# Antibody replacements against a YdeI/OmpD-associated protein

The target is a bacterial protein called Bacteriocin-protection, YdeI or OmpD-Associated.

Target sequence: MPADLAGALALDPATAELWRGLTPLGRNEFVCWVEDAKKPETRQRRIRRTEEEMHEGKRRPCCWPGCKHRERTGR

Starting antibody Fv, numbered sequentially along each chain: VH: QVQLQQPGAELVKPGASVKLSCKASGYTFTSLVMHWVKQRPGRGLEWIGRIDPKLGITAYNEKFKSKATLQVDKPSSTAYMQLSSLTSEDSAVYYCARLESEDNAALGYWGQGTTLTVSS VL: QAVVTQESALTTSPGETVTLTCRSSTGDPEDLRDANWVQEKPDHLFTGLIGGTSIRFPGVPARFSGSLIGDKAALTITGGQTEDEAIYFCALDIDGLKVFGGGTKLTVL

The two are predicted to dock like this:
């Protein structure tokens, strides 16, 4: 869990509860999606979008091919 | 079979309130966010808001924050939208629409709509 | 307030390929990552076609496809049919709020 994503998720209790309710795969895909950003501004946007997408009802980041380098344990 | 059942029509007087229903079946009601959409002739579709039926978390289009209140009743698998202080501008067809999946925010399943007429 | 812009009307013929577009007034490419396309046929019949910009829903004919073209989300109908005459709405999620375009009336002659 990157520190910047963890900090953003902790700002709002509803966001934190949505995150806990994800599957291990879902959490892993969001972490991987944030870490895959090449530019700092893209990374910050994906951190903001992680909160917004969970509130929109997404339980995985949309339209991203998924992480090939992380185990499906959510660690 | 996913189904979203809405009453076909409602007739109400100006100044009143109405509570429009959307009964969901064919899936786990609490698993997917429900949206509400307004359609008037010649004005296209307007997004009203969404509700997460598990946690009750809502979001609204700013235009509708003082007009609409979204609620759910988990035991009956029913979403509700209350519209207050009705005027002729509220005469429209109102849809509930559910996300297609948890993978994107797309509205895949739509109710047939309730035609609301606000008339003296 | 963000605006989603679509062509107001397009005309095509059976068998032809037509592309409808959807643009966000913000210019942010992240607005186009999760574009949603919905078809409205007569008597308020709404059917979801595409989500996630390019993911076709189960049961949607293969002639419908979604993509990005430049700064726009696109719905392409390859080999259009007379039953494809409808109004097509694009919806985008902009800053966590859903915004519909004005809709494109597709006529098939």
């Amino acid at each position: 869990m990157p520190a910047d994503l963890a900090g953003a998720l902790a700002l709002d209790p509803a966001t934190a509860e949505l995150w806990r309710g994800l599957t291990p795969l879902g959490r892993n895909e969001f972490v991987c999606w944030v870490e895959d950003a090449k530019k700092p501004e893209t990374r910050q946007r994906r951190i903001r979008r992680t909160e917004e997408e969970m509130h929109e009802g997404k339980r995985r980041p949309c339209c991203w091919p998924g992480c090939k380098h992380r185990e499906r344990t959510g660690r | 079979q996913v189904q979203l059942q809405q009453p076909g029509a409602e007739l109400v007087k100006p100044g009143a309130s109405v509570k429009l229903s959307c009964k969901a079946s064919g899936y786990t009601f609490t698993s997917l966010v429900m949206h509400w959409v307004k359609q008037r002739p010649g004005r296209g579709l307007e997004w009203i808001g969404r509700i997460d039926p598990k946690l009750g978390i809502t979001a609204y289009n700013e235009k509708f924050k003082s007009k609409a209140t979204l609620q759910v009743d988990k035991p009956s698998s029913t979403a509700y939208m209350q519209l207050s202080s009705l005027t002729s501008e509220d005469s429209a067809v109102y849809y509930c629409a559910r996300l297609e999946s948890e993978d994107n925010a797309a509205l895949g399943y739509w109710g047939q709509g309730t035609t609301l007429t606000v008339s003296s | 307030q963000a605006v989603v812009t679509q062509e107001s009307a397009l005309t095509t013929s059976p068998g032809e390929t037509v592309t409808l577009t959807c643009r966000s007034s913000t210019g942010d490419p992240e607005d186009l990552r999760d574009a949603n396309w919905v078809q409205e046929k007569p008597d308020h019949l709404f059917t979801g076609l595409i989500g996630g910009t390019s993911i076709r829903f189960p049961g949607v004919p293969a002639r419908f496809s979604g993509s990005l073209i430049g700064d726009k989300a696109a719905l392409t109908i390859t080999g259009g049919q007379t039953e494809d005459e409808a109004i097509y709405f694009c919806a985008l999620d902009i800053d966590g709020l859903k915004v519909f375009g004005g809709g494109t009336k597709l006529t098939v002659l």

All structures and outcomes here are computed rather than measured, so real binding may differ.

## Trial 1

Q: Heavy-chain Val33, in CDR-H1, rests against target Gly57. What do you predict heavy-chain p.Val33Ile does to target engagement?

A: Probably little, and the starting design remains the working design. Isoleucine also reaches target Glu56, but heavy-chain Asp52 loses its salt bridge to target Arg59, perhaps cancelling the benefit.

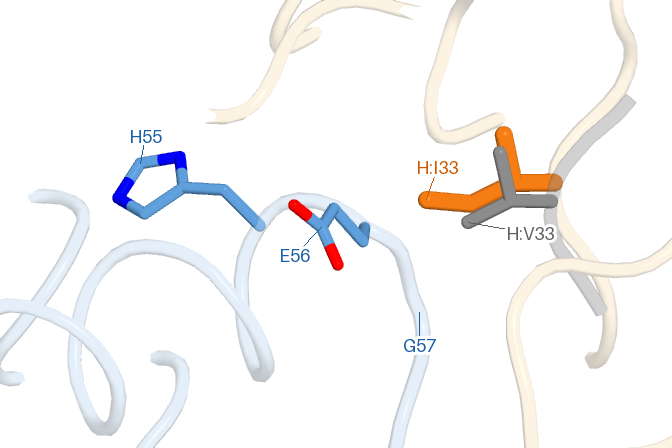
Heavy-chain p.Val33Ile beside target His55, Glu56 and Gly57, with the old side chain gray, the new one orange and target residues blue. Throughout, dashed lines are the polar contacts of just the one model drawn; some don't hold up in repeat predictions, and the text doesn't count them.

## Trial 2

Q: Heavy-chain Leu99, in CDR-H3, touches target Gly57. Light-chain Asp95, in CDR-L3, pairs with target Arg48 near Glu52. Is heavy-chain p.Leu99Arg + light-chain p.Asp95Lys a gain or a loss?

A: A predicted loss, so it is dropped. Arginine hydrogen-bonds to the target Gly57 backbone, while lysine only grazes the target. Salt bridges form elsewhere, but heavy-chain Glu102 loses its backbone bond to target Arg59. A disturbed CDR-H3 or repulsion between lysine and target Arg48 and Arg49 could be responsible.

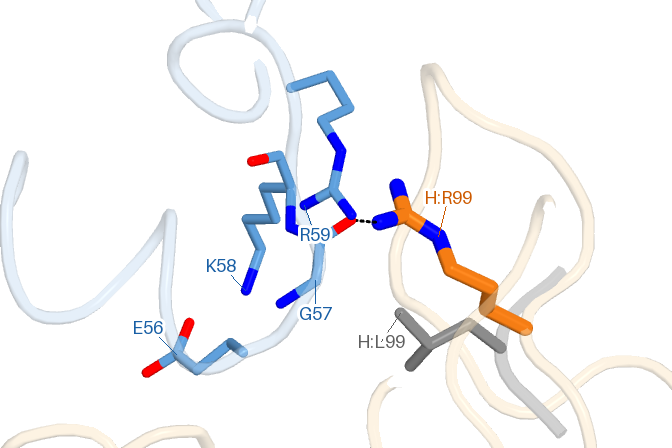
Heavy-chain p.Leu99Arg with target Glu56, Gly57, Lys58 and Arg59.

## Trial 3

Q: Light-chain Glu30, in CDR-L1, lies against target Arg45, and light-chain Asp95 pairs with target Arg48. Is the interaction likely to be reinforced by light-chain p.Glu30Val + p.Asp95Gly?

A: No, it is predicted to stay much as it is, and the working design stands. Valine contacts target Arg49, while glycine gives up the salt bridge. That bridge therefore seems dispensable, unless new packing compensates.

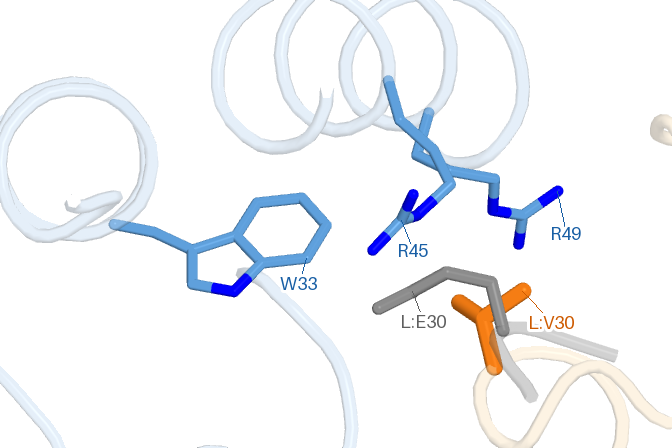
Light-chain p.Glu30Val with target Trp33, Arg45 and Arg49.

## Trial 4

Q: Light-chain Arg33, in CDR-L1, contacts target Trp33, pairs with Glu53 and hydrogen-bonds to the Cys62 backbone. Light-chain Gly52, in CDR-L2, brushes target Cys62 and Cys63. Does light-chain p.Arg33Tyr + p.Gly52Met improve, impair or maintain binding?

A: It is expected to impair binding and is discarded. The variant has no reliable placement on the target. Tyrosine cannot make arginine's salt bridge, and methionine may crowd the cysteines, but their effects cannot be separated.

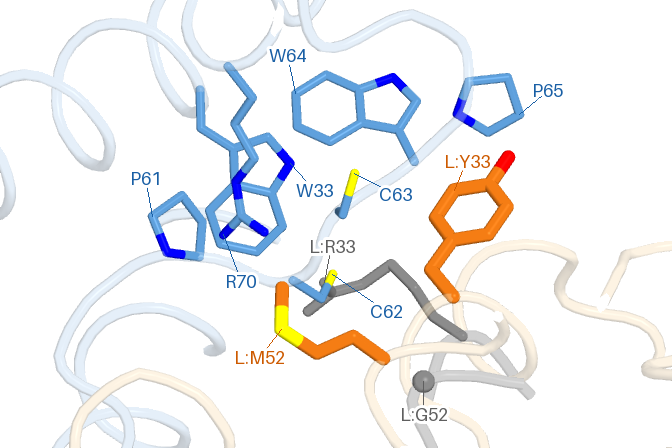
Light-chain p.Arg33Tyr + p.Gly52Met near target Trp33, Cys62, Cys63 and Trp64.

## Trial 5

Q: Heavy-chain Leu55, in CDR-H2, leans on Glu17 and Leu18 in a target helix. True or false: heavy-chain p.Leu55Gly would favor binding.

A: False; predicted binding falls sharply, and leucine stays. The complex becomes too uncertain to read contacts from. Removing the side chain probably sacrifices an important nonpolar contact with target Leu18 and may loosen the loop.

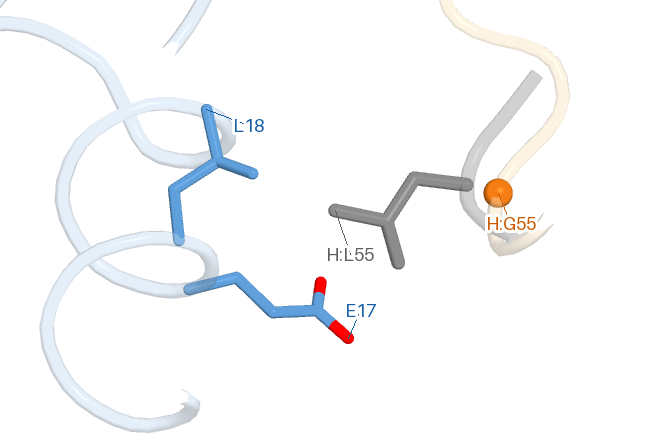
Heavy-chain p.Leu55Gly, laid onto the earlier design's pose, beside target Glu17 and Leu18.

## Trial 6

Q: Consider the same leucine against target Glu17 and Leu18. How do you predict heavy-chain p.Leu55Val affects engagement?

A: Probably weaker engagement, though less severely than with glycine, so leucine stays again. No dependable arrangement emerges. Valine is nonpolar but shorter, which suggests that reach matters too.

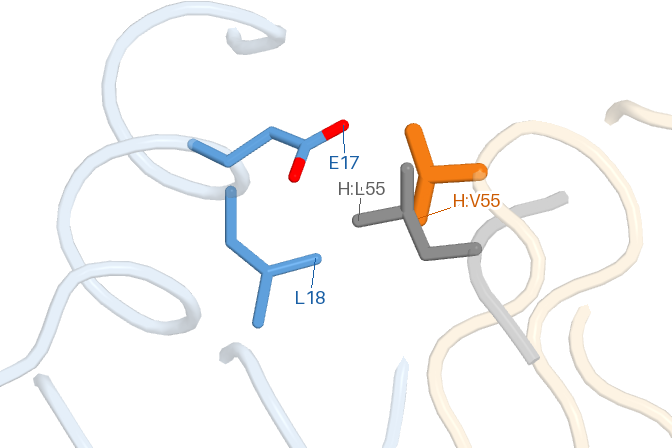
Heavy-chain p.Leu55Val beside target Glu17 and Leu18.

## Trial 7

Q: Heavy-chain Asp52, in CDR-H2, forms a salt bridge with target Arg59. Heavy-chain Asp103, in CDR-H3, skims target Lys58, Arg60 and Cys62. Would you call heavy-chain p.Asp52Trp + p.Asp103Thr a gain or a loss?

A: A loss in the prediction, and both are dropped. How this variant sits is uncertain. A plausible cause is exchanging Arg59's small, charged partner for a bulky ring, though threonine may contribute.

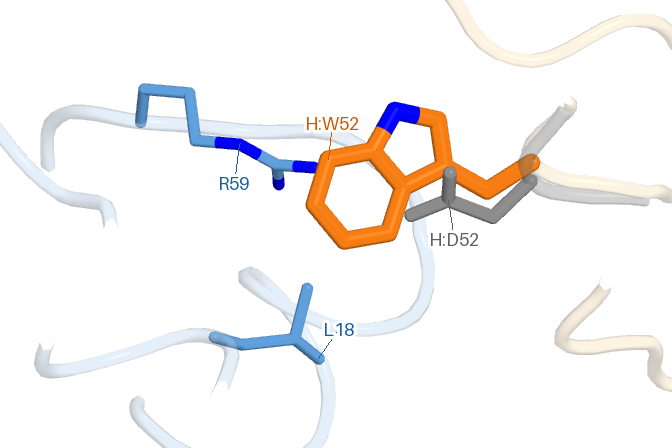
Heavy-chain p.Asp52Trp, laid onto the earlier design's pose, near target Leu18 and Arg59.

## Trial 8

Q: Light-chain Gly96, in CDR-L3, makes only glancing contact with target Arg49, Glu52 and Glu56. Is light-chain p.Gly96Arg likely to reinforce the interaction?

A: Yes, it is predicted to, and this becomes the working design. Arginine forms a salt bridge with target Glu52 and both packs against and hydrogen-bonds to His55. A long, positive side chain apparently suits this acidic patch.

Elsewhere, the backbones of heavy-chain Thr30 and Ser31 now bond to target Arg59, and heavy-chain Lys54 bonds to the target Gly21 backbone. Light-chain Asp95 loses its bridge to target Arg48, again suggesting it is dispensable.

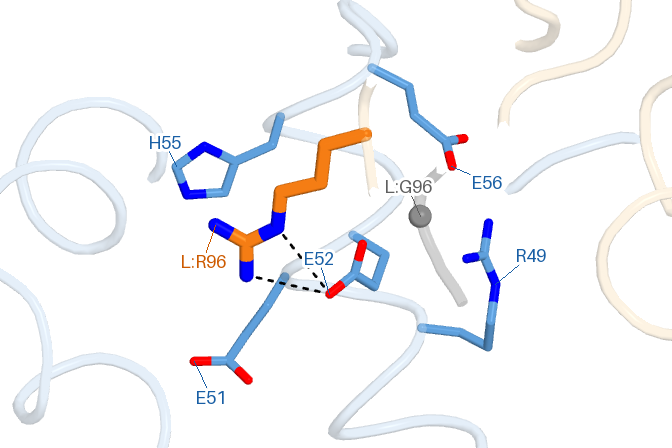
Light-chain p.Gly96Arg among target Glu51, Glu52, His55 and Glu56.

## Trial 9

Q: Heavy-chain Arg50, in CDR-H2, hydrogen-bonds to the target His55 backbone and lies against Glu56. Heavy-chain Leu99 touches target Gly57. Will heavy-chain p.Arg50Ser + p.Leu99Phe improve, impair or maintain binding?

A: It greatly impairs predicted binding and is set aside. The model finds no convincing placement. Serine is probably too short to reach His55, and phenylalanine may crowd Gly57.

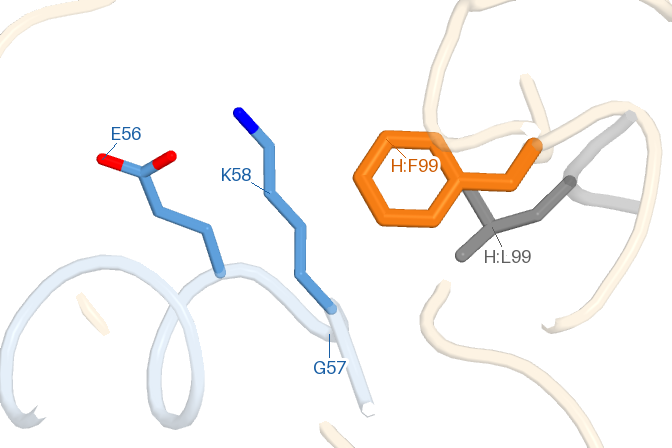
Heavy-chain p.Leu99Phe with target Glu56, Gly57 and Lys58.

## Trial 10

Q: Heavy-chain Leu55 now touches target Leu18 and Gly21, while heavy-chain Leu99 still meets target Gly57. True or false: heavy-chain p.Leu55Glu + p.Leu99Ile would favor binding over the working design.

A: False; it is expected to disfavor binding strongly, and neither is kept. Isoleucine retains the Gly57 contact, but glutamate leaves Leu18 and sits against the like-charged target Glu17. Light-chain Arg96 also loses its hydrogen bond to target His55. Given the earlier results at position 55, glutamate is the likelier cause.

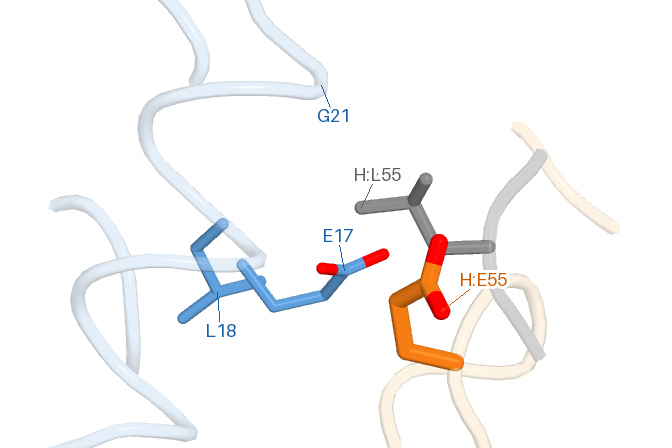
Heavy-chain p.Leu55Glu beside target Glu17, Leu18 and Gly21.

## Trial 11

Q: Heavy-chain Leu32, in CDR-H1, hardly reaches target Arg59, while heavy-chain Arg50 engages target His55 and Glu56. Predict the consequence of heavy-chain p.Leu32Tyr + p.Arg50Ser.

A: Probably much weaker engagement, so the working design stands. The contacts cannot be read reliably. Both variants carrying serine at position 50 fare poorly, pointing to a need for a long hydrogen-bond donor, although serine is never tested alone.

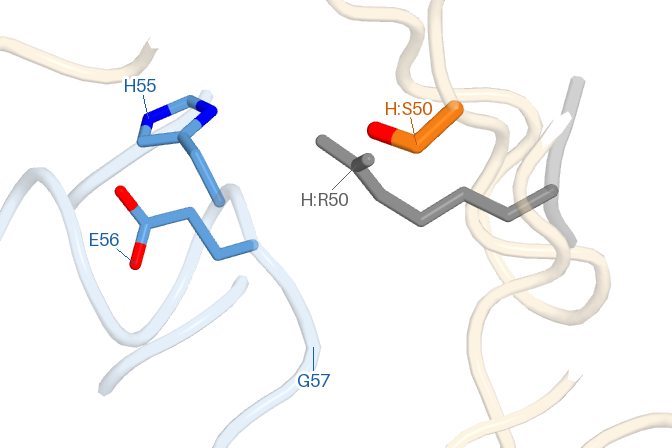
Heavy-chain p.Arg50Ser with target His55, Glu56 and Gly57.

## Trial 12

Q: Heavy-chain Val33 touches target Gly57, and heavy-chain Asp103 now lies against target Arg60. In your view, is heavy-chain p.Val33Phe + p.Asp103Arg a gain or a loss?

A: A predicted gain, and both join the working design. Phenylalanine covers target Glu56 as well as Gly57. Arginine forms a salt bridge with target Glu29 and hydrogen-bonds to the Pro61 backbone, which may outweigh repulsion from nearby Arg60 and Arg70. Isoleucine at position 33 reached Glu56 without benefit, hinting that arginine matters, but neither replacement is isolated.

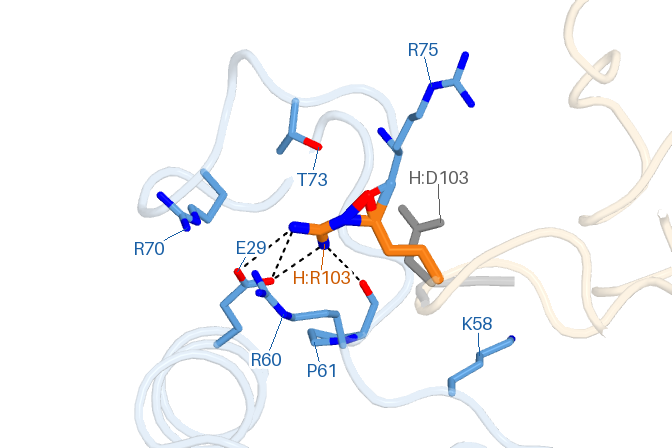
Heavy-chain p.Asp103Arg among target Glu29, Arg60, Pro61 and Arg70.

## Trial 13

Q: Light-chain Ile55, in CDR-L2, has no lasting contact with the target. Is the interaction likely to be reinforced by light-chain p.Ile55Thr?

A: No, predicted binding is about the same, and isoleucine stays. Threonine makes no consistent contact either, so this position probably contributes little.

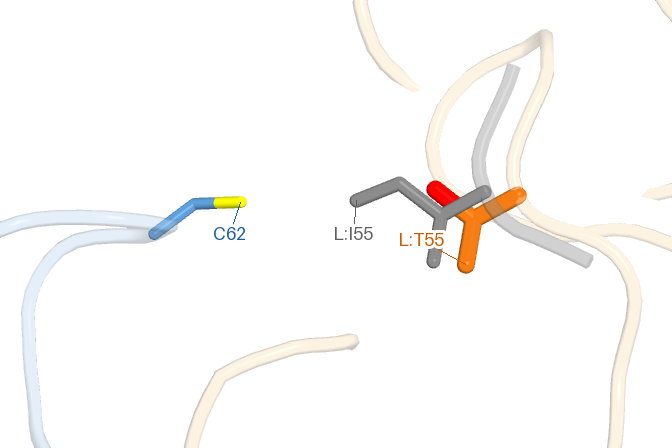
Light-chain p.Ile55Thr with target Cys62.

## Trial 14

Q: Heavy-chain Arg50 bonds to the target His55 backbone, and heavy-chain Leu99 rests on target Gly57. Estimate whether heavy-chain p.Arg50Lys + p.Leu99Asn improves, impairs or maintains binding.

A: It improves predicted binding, and both are carried forward. Lysine preserves the His55 bond, asparagine hydrogen-bonds to the target Glu56 backbone, and heavy-chain Phe33 now also touches target Arg59. A compact polar residue may suit this exposed backbone, though lysine could share the credit.

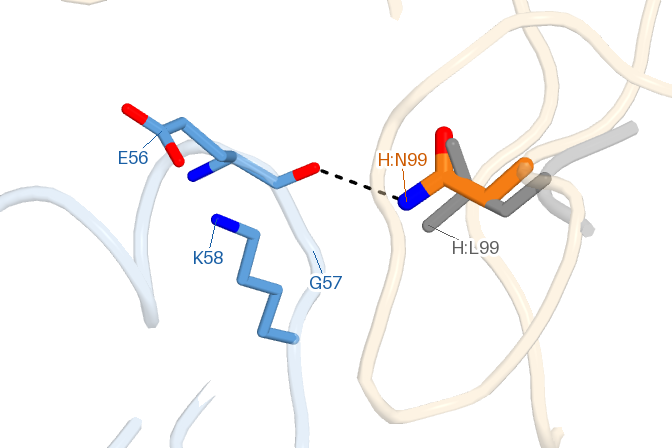
Heavy-chain p.Leu99Asn with target Glu56, Gly57 and Lys58.

## Trial 15

Q: Heavy-chain Asp52 pairs with target Arg59. Light-chain Arg96 now pairs with target Asp12 and still bonds to His55. True or false: heavy-chain p.Asp52Phe + light-chain p.Arg96Leu would favor binding.

A: False; predicted binding is far weaker, and both are rejected. Phenylalanine lies against target Arg59, and leucine against target Glu52 and His55, but the salt bridges and the His55 hydrogen bond are gone. Heavy-chain Thr30 and Ser31 also release Arg59. Packing apparently cannot substitute for these polar contacts.

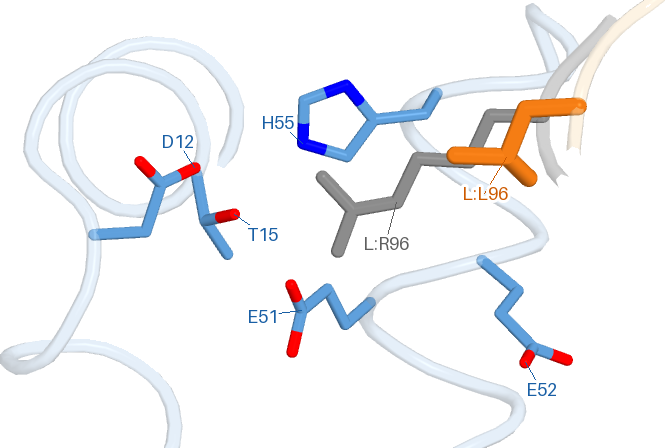
Light-chain p.Arg96Leu among target Asp12, Glu51, Glu52 and His55.

## The final design

The best design comes from trial 14 and carries heavy-chain p.Val33Phe + p.Arg50Lys + p.Leu99Asn + p.Asp103Arg + light-chain p.Gly96Arg. It is predicted to bind far better than the start, with a confidently modelled interface.

Final sequence: VH: QVQLQQPGAELVKPGASVKLSCKASGYTFTSLFMHWVKQRPGRGLEWIGKIDPKLGITAYNEKFKSKATLQVDKPSSTAYMQLSSLTSEDSAVYYCARNESERNAALGYWGQGTTLTVSS VL: QAVVTQESALTTSPGETVTLTCRSSTGDPEDLRDANWVQEKPDHLFTGLIGGTSIRFPGVPARFSGSLIGDKAALTITGGQTEDEAIYFCALDIDRLKVFGGGTKLTVL

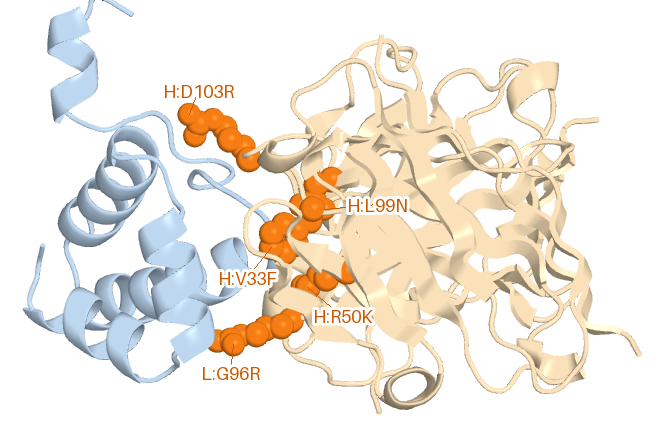
The whole final complex, with the target pale blue, the binder pale orange and side chains that differ from the start as orange spheres.

## What this target wants

The predictions favor polar recognition of the target stretch from His55 to Pro61. On the heavy chain, that means a long, positive donor at position 50 for the His55 backbone, asparagine at 99 for the Glu56 backbone, and aspartate at 52 for Arg59. Phe33 covers this stretch, Glu102 bonds to its backbone, and Arg103 reaches across to target Glu29.

They also favor heavy-chain Leu55 against target Leu18, and light-chain Arg96 against target His55 and its acidic neighbors. These positions and the supporting results are not equally certain, since only those two preferences rest on single replacements.

The predictions discourage shortening heavy-chain Leu55 or making it acidic. Paired trials also argue against serine at heavy-chain 50, aromatic rings at heavy-chain 52 and leucine at light-chain 96.